Client: The target is the retrovirus-related Pol polyprotein from transposon TNT 1-94, from Endopterygota, possibly just one domain of it.

Target sequence: MTTNYLVSVPKLKGRENYSEWAFAAENFLILEGMSDCIKSETVPEEIGAAGDAKTRAKLILTIDSSLYVHIKSVQTTRELWKKLKNLFDDSGFTRRISLLRSLISIRLENSVSMTSYVTQIIETSQKLSGTGFKINDEWVASLLLAGLTENIPQ

Starting minibinder: MEEEIKEFKELQKKIKHNKEIREKVREALLDYVDNHKELDFEELIELVIKHGIKVMRKLIKEEEEKNQ

Co-folded model of the target and the binder:
């Protein structure tokens, strides 16, 4: 008897059920022998582009259509998985929000020195990149200016 | 997006000597982040930048009107 494991994956509706969906979806991939699609940086040779495309399509069928606008541009299962995690994983999102708020909040007048001020901004931007999102360097530079007095060299 | 970041930077240059406006802009950006947590993070960053531009334009115009 052939078991369709896909019917056991709940429909992803957003942050409210991402954790439940992700757990079920990952186990679906394990049962299909496709878990390397989300663990490897590139499409595994044993799976191939066609196998990856089929796996991505199966996962998309478990996603509520209201969310398709966010995922139309992804081309691999790995990209899909990473995009959904960035969108809906509360722990990753909460950390990114905290880091963004910190970046905006850093003030020169609250810093021991100009070097400390610049280091905090760069360090916070690098921490944010470590969560999987790279802030545009020119905007980071403009935030530096937002905290400056008239005496700051550039 | 590059054009918006460029404009953000130019507007900040206009307000760099006005601490009250700089702090109002900072508060507006933080408030925007806190009230739009439902957004995709990349989209949130883009909208924060655009919101900052909007707020800076408004505050600069209000400051100019006070001097009339």
């Amino acid at each position: 008897m052939t078991t369709n494991y896909l019917v056991s994956v709940p429909k992803l509706k957003g942050r409210e059920n991402y954790s439940e969906w992700a757990f079920a979806a990952e186990n679906f991939l394990i049962l299909e022998g496709m878990s390397d699609c989300i663990k490897s940086e590139t499409v595994p040779e044993e799976i191939g582009a066609a196998g990856d495309a089929k796996t991505r399509a199966k996962l998309i069928l478990t996603i509520d259509s209201s969310l398709y606008v966010h995922i139309k541009s992804v081309q691999t299962t790995r990209e899909l998985w990473k995009k959904l995690k960035n969108l809906f994983d509360d722990s990753g999102f909460t950390r990114r929000i905290s880091l963004l708020r910190s970046l905006i909040s850093i003030r020169l007048e609250n810093s021991v020195s100009m070097t400390s001020y610049v280091t905090q901004i760069i360090e916070t931007s690098q921490k944010l990149s470590g969560t999987g999102f790279k802030i545009n360097d020119e905007w980071v530079a403009s935030l530096l200016l937002a905290g400056l007095t008239e005496n700051i060299p550039q | 997006m590059e054009e918006e970041i460029k404009e953000f930077k130019e507007l900040q240059k206009k307000i760099k000597h006005n601490k009250e406006i700089r702090e109002k802009v900072r508060e507006a950006l933080l408030d925007y982040v806190d009230n739009h947590k439902e957004l995709d993070f990349e989209e949130l960053i883009e909208l924060v930048i655009k919101h900052g531009i909007k707020v800076m334009r408004k505050l600069i115009k209000e400051e100019e009107e006070k001097n009339q």

All structures and binding outcomes here come from prediction, and none from measurement.

The first design makes the binder replacements Gln12→Met and Val33→Ile. Gln12 lies against the target's Ser142, and Val33 against its Ile97 and Leu100. How does it fare?

Consultant: The pair is predicted to be advantageous and becomes the running best. Met12 reaches the target's Leu145 and Ala146, while Ile33 keeps valine's partners. Both plausibly add nonpolar contact, though neither can take the credit alone. The gain comes despite binder residues 38 and 39 losing backbone hydrogen bonds to the target's Arg15.

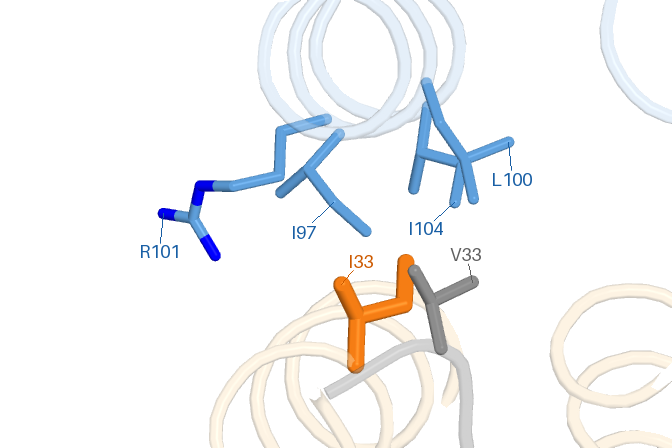
Val33→Ile beside target Ile97, Leu100, Arg101 and Ile104, with the old side chain gray, the new one orange and target residues blue. In every panel, a dashed line is a polar contact in that particular model; some don't hold up in repeat predictions, and the text doesn't count them.

Client: What about Lys9→Leu with Phe41→Met? Lys9 forms a salt bridge with the target's Glu138. Phe41, on the binder's third helix, sits among target Phe93, Arg96, Ile97, Leu100, Leu128 and Phe133.

Consultant: This is predicted to be severely damaging, and the binder can no longer be placed reliably. Flexible methionine may fill that largely hydrophobic pocket less well than a flat ring, but the salt bridge is removed too, so the cause is uncertain.

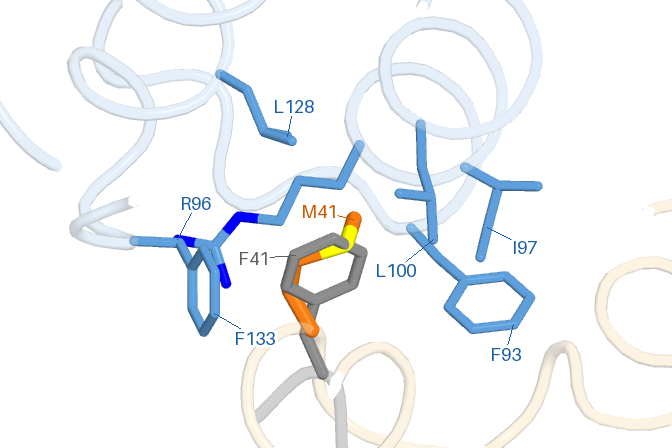
Phe41→Met among target Phe93, Arg96, Ile97, Leu100, Leu128 and Phe133.

Client: And Lys13→Ile with Lys37→Gln? Lys13 only grazes the target's Leu145, and Lys37, in a binder loop, brushes target Arg15, Phe93 and Ile97.

Consultant: These are predicted to be advantageous, and both join the running best. Ile13 remains peripheral. Gln37 settles against the target's Phe93 and Ile97, and its backbone hydrogen-bonds to Arg15. Removing a positive charge near that arginine may help, although the replacements cannot be separated.

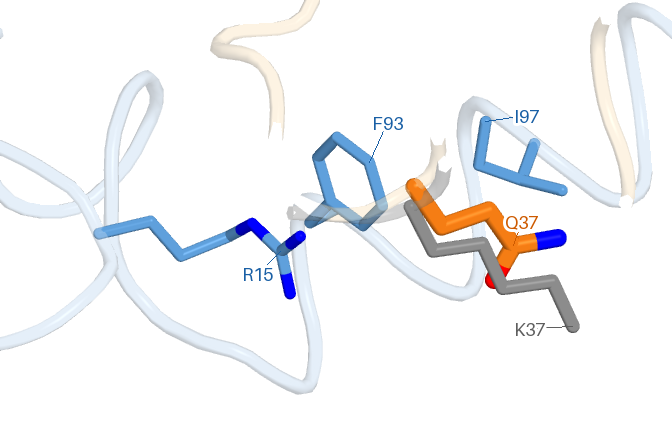
Lys37→Gln near target Arg15, Phe93 and Ile97.

Client: Take Lys9→Ala with Ile45→Val. Lys9 now rests against the target's Glu138 and Ser142, and Ile45 against its Leu100 and Ile135.

Consultant: The prediction is that they are tolerated, leaving the running best unchanged. Ala9 still meets the target's Glu138, and Val45 contacts its Phe133 instead. Lysine seems dispensable here, which points suspicion for the earlier large loss toward Phe41→Met.

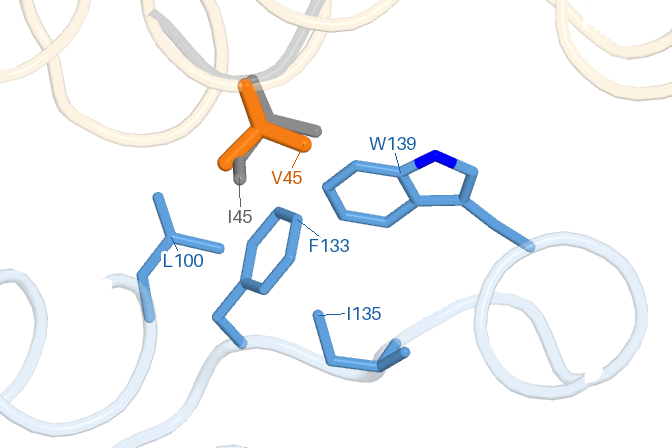
Ile45→Val with target Leu100, Phe133, Ile135 and Trp139.

Client: What does Ile49→Trp do alone? Ile49, on the third helix, leans on the target's Trp139.

Consultant: It is predicted to be damaging. Trp49 still touches that tryptophan and binder Lys16 gains contact with target Thr149, but binder Val48 loses its hold on Trp139. The bulky ring probably disturbs a fit that suits smaller aliphatic side chains.

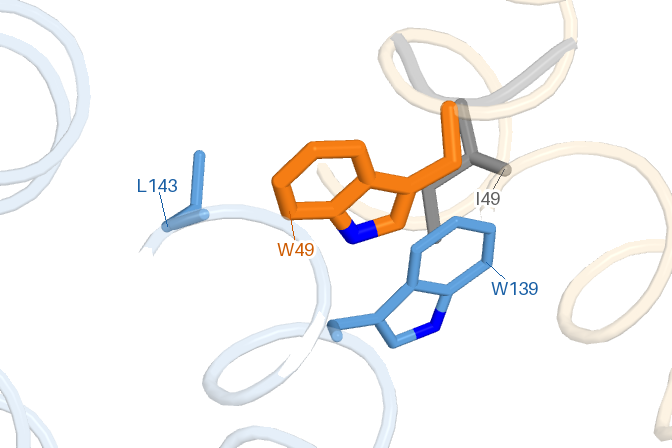
Ile49→Trp near target Trp139 and Leu143, with the old binder laid onto the new pose.

Client: Consider Glu38→Tyr with Phe41→Gln. Glu38 just skims the target's Arg15, while Phe41 fills the pocket between its Phe93, Leu100 and Phe133.

Consultant: Together they are predicted to be highly damaging. Tyr38 finds no lasting partner. Gln41 hydrogen-bonds to the target's Arg96 and touches Phe133, but loses Phe93, Ile97, Leu100 and Leu128. A polar bond probably cannot repay so much lost hydrophobic contact, though Tyr38 may contribute.

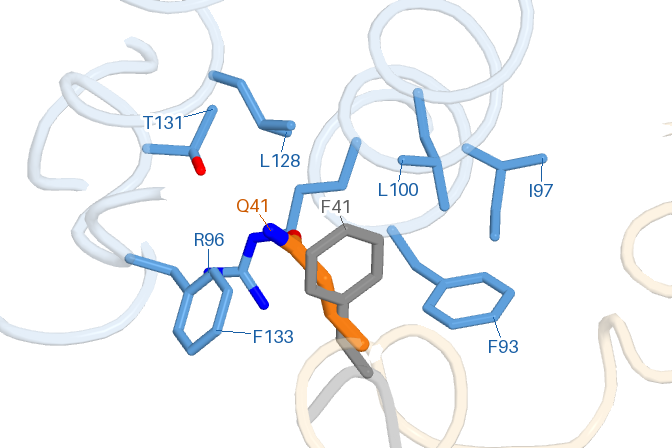
Phe41→Gln among target Phe93, Arg96, Ile97, Leu100, Leu128 and Phe133.

Client: How about Phe8→Met with Ile45→Leu? Phe8, on the first helix, covers the target's Trp139, Ser142 and Leu143, and Ile45 touches its Leu100 and Ile135.

Consultant: That design is predicted to be very damaging. Met8 retains only the target's Trp139, which binder Val48 no longer reaches. Leu45 adds target Phe133 and Trp139, yet more contacts need not mean a better fit. The missing ring is a plausible cause, as is leucine's different branching.

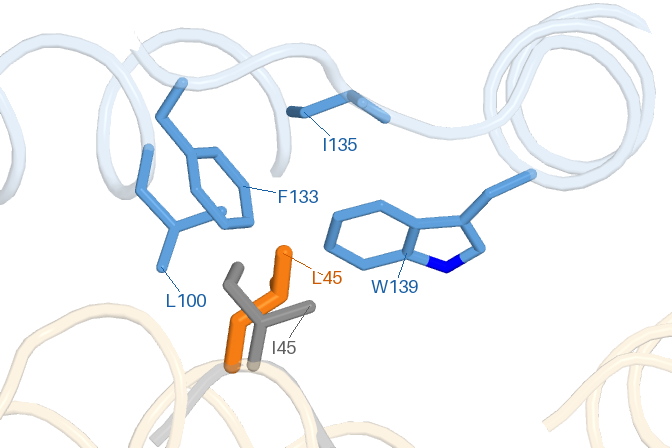
Ile45→Leu with target Leu100, Phe133, Ile135 and Trp139.

Client: And Glu23→Arg with Glu42→Asp? Glu23 forms a salt bridge with the target's Arg107 but also sits near its like-charged Glu109. Glu42 lies against target Phe133.

Consultant: Both together are predicted to be tolerated, so the running best stands. Arg23 has no stable target contact, and binder Arg26 loses a hydrogen bond to the backbone of target Ile104. Asp42 keeps Phe133 and hydrogen-bonds to target His70. The salt bridge may be worth little with a repulsion beside it, or gains and losses may cancel.

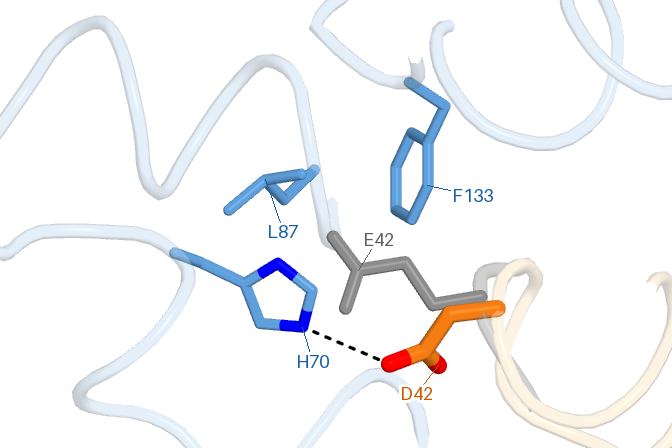
Glu42→Asp near target His70, Leu87 and Phe133.

Client: What of Phe8→Ile with Lys9→Arg? Phe8 contacts the target's Trp139, Ser142 and Leu143, and Lys9 its Glu138 and Ser142.

Consultant: They are predicted to be heavily damaging, with no dependable bound arrangement. Arginine preserves the charge, so the likelier cause is isoleucine failing to reproduce the ring's broad face. That remains an inference from a paired change.

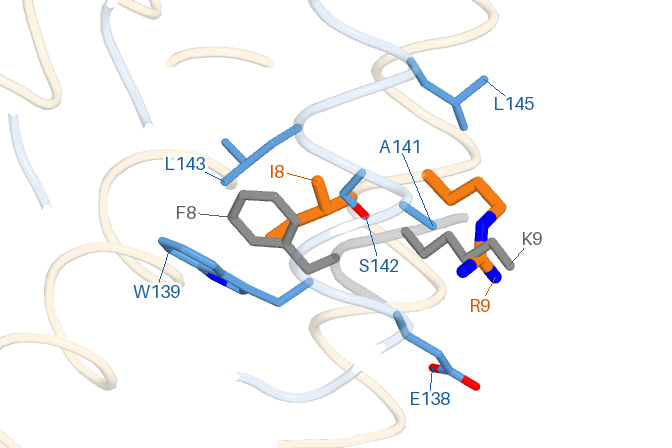
Phe8→Ile and Lys9→Arg beside target Glu138, Trp139, Ser142 and Leu143.

Client: Suppose the only replacement is Met12→Thr. Met12 rests on the target's Leu145 and Ala146.

Consultant: Threonine is predicted to be tolerated, and the running best keeps methionine. Thr12 reaches the same target residues, so this patch apparently needs no long side chain.

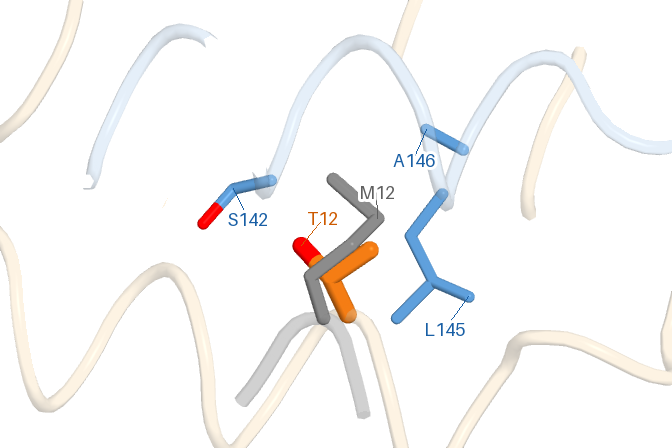
Met12→Thr beside target Ser142, Leu145 and Ala146.

Client: What happens with Arg26→Leu? Arg26, on the second helix, hydrogen-bonds to the backbone of the target's Ile104 and Ala146, and lies against Ile104 and the like-charged Arg107.

Consultant: This replacement is predicted to be advantageous and enters the running best. Leu26 nestles against the target's Ile104, Arg107 and Ala146. Binder Lys16 gains contact with target Leu145, and binder Glu23 fits more closely against Arg107. Nonpolar contact and relief from charge repulsion seem to outweigh the lost hydrogen bonds.

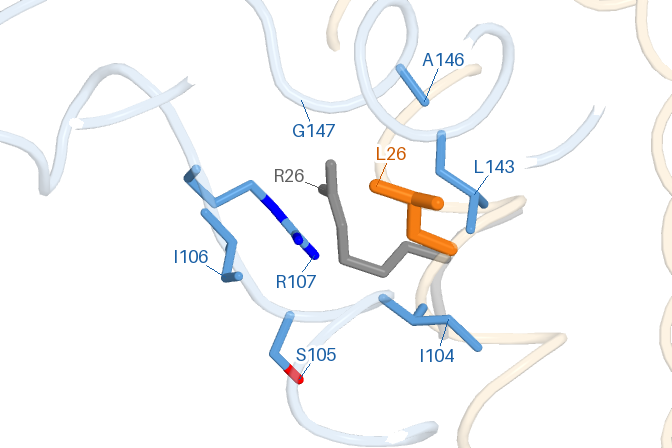
Arg26→Leu among target Ile104, Arg107, Leu143 and Ala146.

Client: And Leu26→Asp with Glu38→Trp? Leu26 touches the target's Ile104, Arg107 and Ala146, while Glu38 hardly reaches its Arg15.

Consultant: The combination is predicted to be severely damaging. Asp26 forms a salt bridge with the target's Arg107 but gives up Ile104 and Ala146, and Trp38 finds no consistent partner. Binder Met12 and Lys16 also leave target Leu145. A charge in that nonpolar spot is the likelier problem, though this pair cannot establish it.

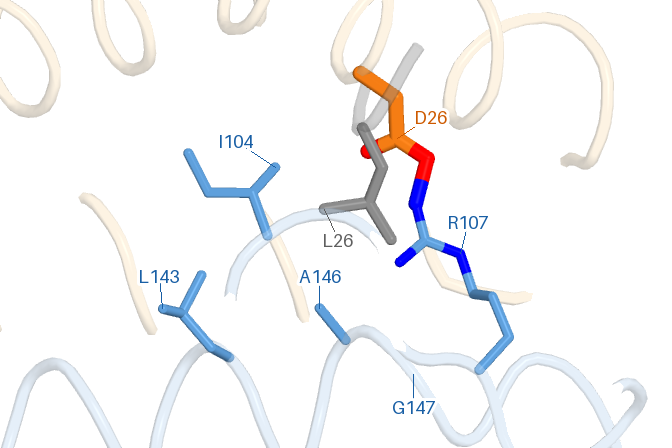
Leu26→Asp among target Ile104, Arg107, Leu143 and Ala146.

Client: Consider Leu30→Ala with Glu42→Lys. Leu30 lies on the target's Arg101 and Ile104. Glu42 touches its Phe133 and now hydrogen-bonds to its His70.

Consultant: These are predicted to be tolerated, with no change to the running best. Ala30 scarcely reaches the target, and binder Leu26 and Leu29 lose Ile104. Lys42 keeps Phe133 without the hydrogen bond. New contacts may compensate: binder Lys16 meets target Ile152 and Gln154, and binder Asp34 rests against target Arg101.

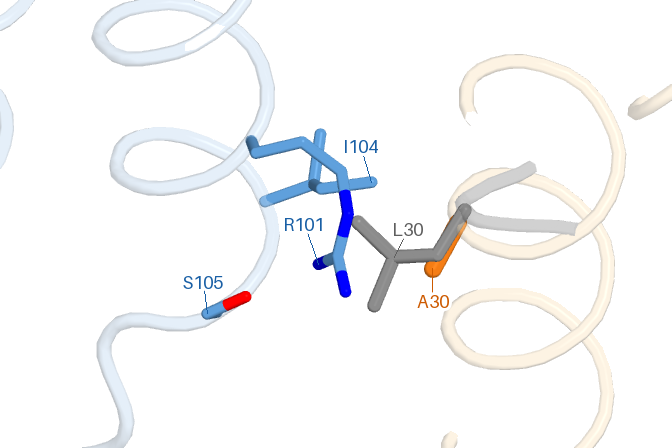
Leu30→Ala near target Arg101, Ile104 and Ser105.

Client: How do Glu23→Asp and Ile45→Val fare? Glu23 pairs with the target's Arg107, close to its Glu109, and Ile45 now contacts its Leu100 and Phe133.

Consultant: Shortening both is predicted to be tolerated, and neither is carried forward. Asp23 and Val45 make only faint contact, but binder Glu27 forms a salt bridge with the target's Arg107, perhaps standing in for Glu23. Valine again appears sufficient at position 45.

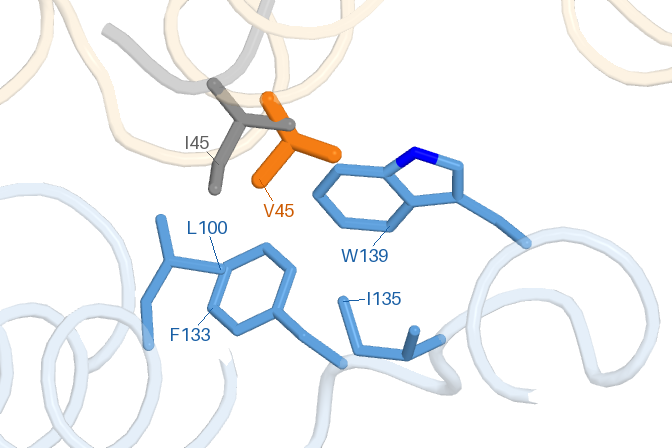
Ile45→Val with target Leu100, Phe133, Ile135 and Trp139.

Client: What about Leu26→Asp by itself, in place of leucine's contacts with the target's Ile104, Arg107 and Ala146?

Consultant: Even alone it is predicted to be highly damaging, so Trp38 is not needed to explain the earlier loss. Asp26 again pairs with the target's Arg107 and loses Ile104 and Ala146. Binder Met12 and Lys16 leave target Leu145, and binder Lys19 loses its salt bridge to target Glu109. Stripping water from a carboxylate at this nonpolar site probably costs more than the new bridge returns.

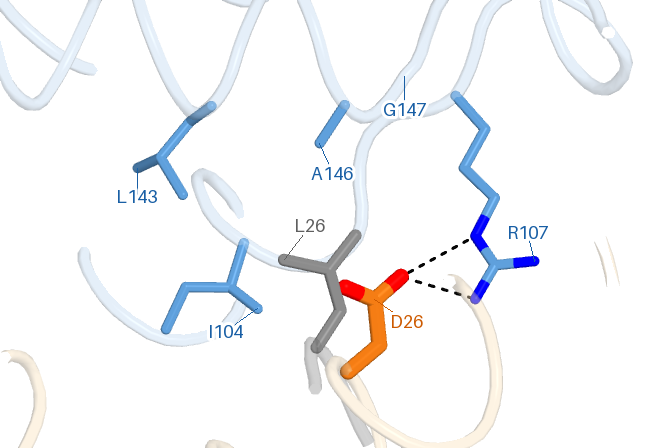
Leu26→Asp beside target Ile104, Arg107, Ala146 and Gly147.

Client: And Leu26→Tyr, at that same spot between the target's Ile104, Arg107 and Ala146?

Consultant: Tyrosine is predicted to be damaging, though less so than aspartate. Tyr26 keeps only the target's Arg107, while binder Phe8, Met12 and Lys16 lose contacts around target Ser142 and Leu145. The ring is probably too large to sit where leucine does.

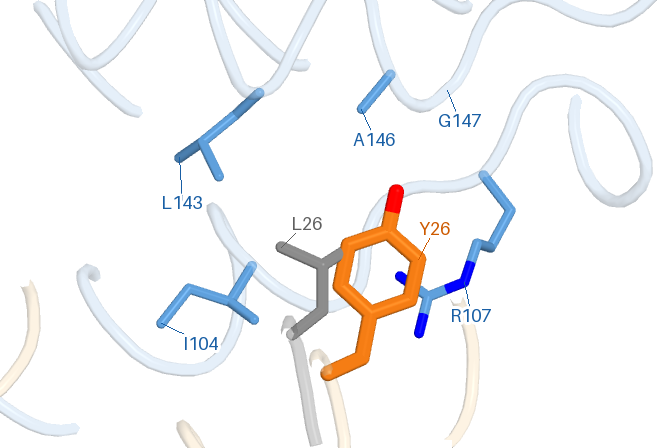
Leu26→Tyr among target Ile104, Arg107, Leu143 and Ala146.

Client: Take Phe8→Leu with Leu26→Asn. Phe8 rests on the target's Trp139 and Ser142, and Leu26 on its Ile104, Arg107 and Ala146.

Consultant: The pair is predicted to be very damaging, and the binder's placement becomes uncertain. Either could be responsible: one removes the ring beside the target's Trp139, and the other puts a polar amide where leucine seems to suit.

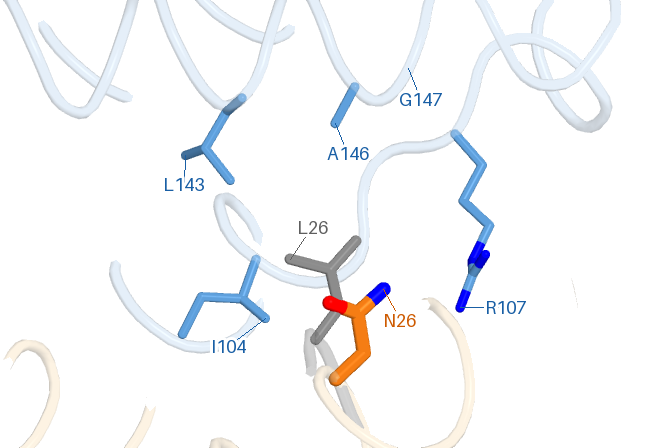
Leu26→Asn among target Ile104, Arg107, Leu143 and Ala146.

Client: What does Arg22→Trp do? Arg22, on the second helix, touches the target's Ala146 and hydrogen-bonds to the backbone of Ala146 and Leu148.

Consultant: It is predicted to be damaging. Trp22 still touches the target's Ala146 but makes neither hydrogen bond, and binder Met12 and Lys16 lose target Leu145. Arginine probably suits the exposed backbone carbonyls at this helix end in a way that tryptophan cannot.

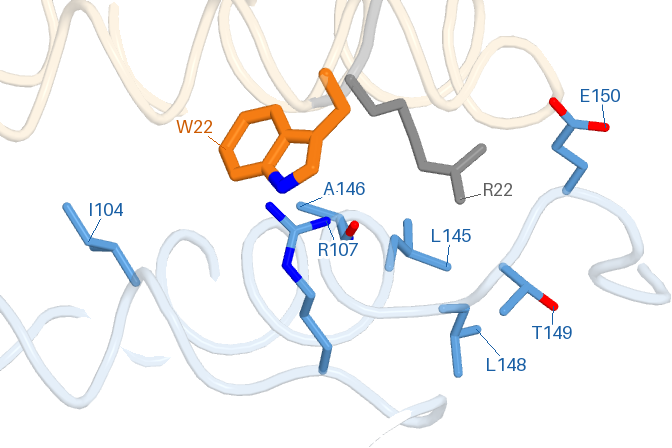
Arg22→Trp near target Leu145, Ala146, Leu148 and Thr149.

Client: Which design is best overall?

Consultant: The one carrying Gln12→Met, Lys13→Ile, Arg26→Leu, Val33→Ile and Lys37→Gln. It is predicted to be far better than the start, with a confidently modelled interface.

Final sequence: MEEEIKEFKELMIKIKHNKEIREKVLEALLDYIDNHQELDFEELIELVIKHGIKVMRKLIKEEEEKNQ

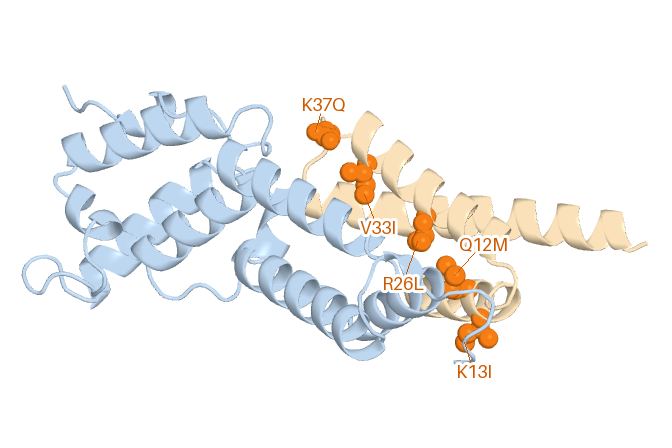
The final complex, with the target pale blue, the binder pale orange and side chains that differ from the start as orange spheres.

Client: So what does this target want from a binder?

Consultant: The predictions favor a hydrophobic face with polar contacts around it. Binder Phe41 fills the pocket around target Phe93, Leu100 and Phe133, while binder Phe8 lies on target Trp139. Every design lacking either ring fares far worse, though always alongside another replacement. Binder Ile5, Val48 and Ile49 also gather around Trp139, and Leu29 and Ile33 cover the target helix bearing Ile97, Leu100 and Ile104.

Single replacements give the firmest guidance. Binder position 26 favors a medium-sized nonpolar side chain such as leucine, and position 22 favors arginine for bonding to the target's backbone. Position 12 accepts methionine or threonine. Paired replacements suggest some freedom at binder positions 9, 23, 30 and 42, and either isoleucine or valine at 45.

The predictions argue against bulky rings at binder positions 22, 26 and 49, and against charge at 26, even when it offers a salt bridge to the target's Arg107.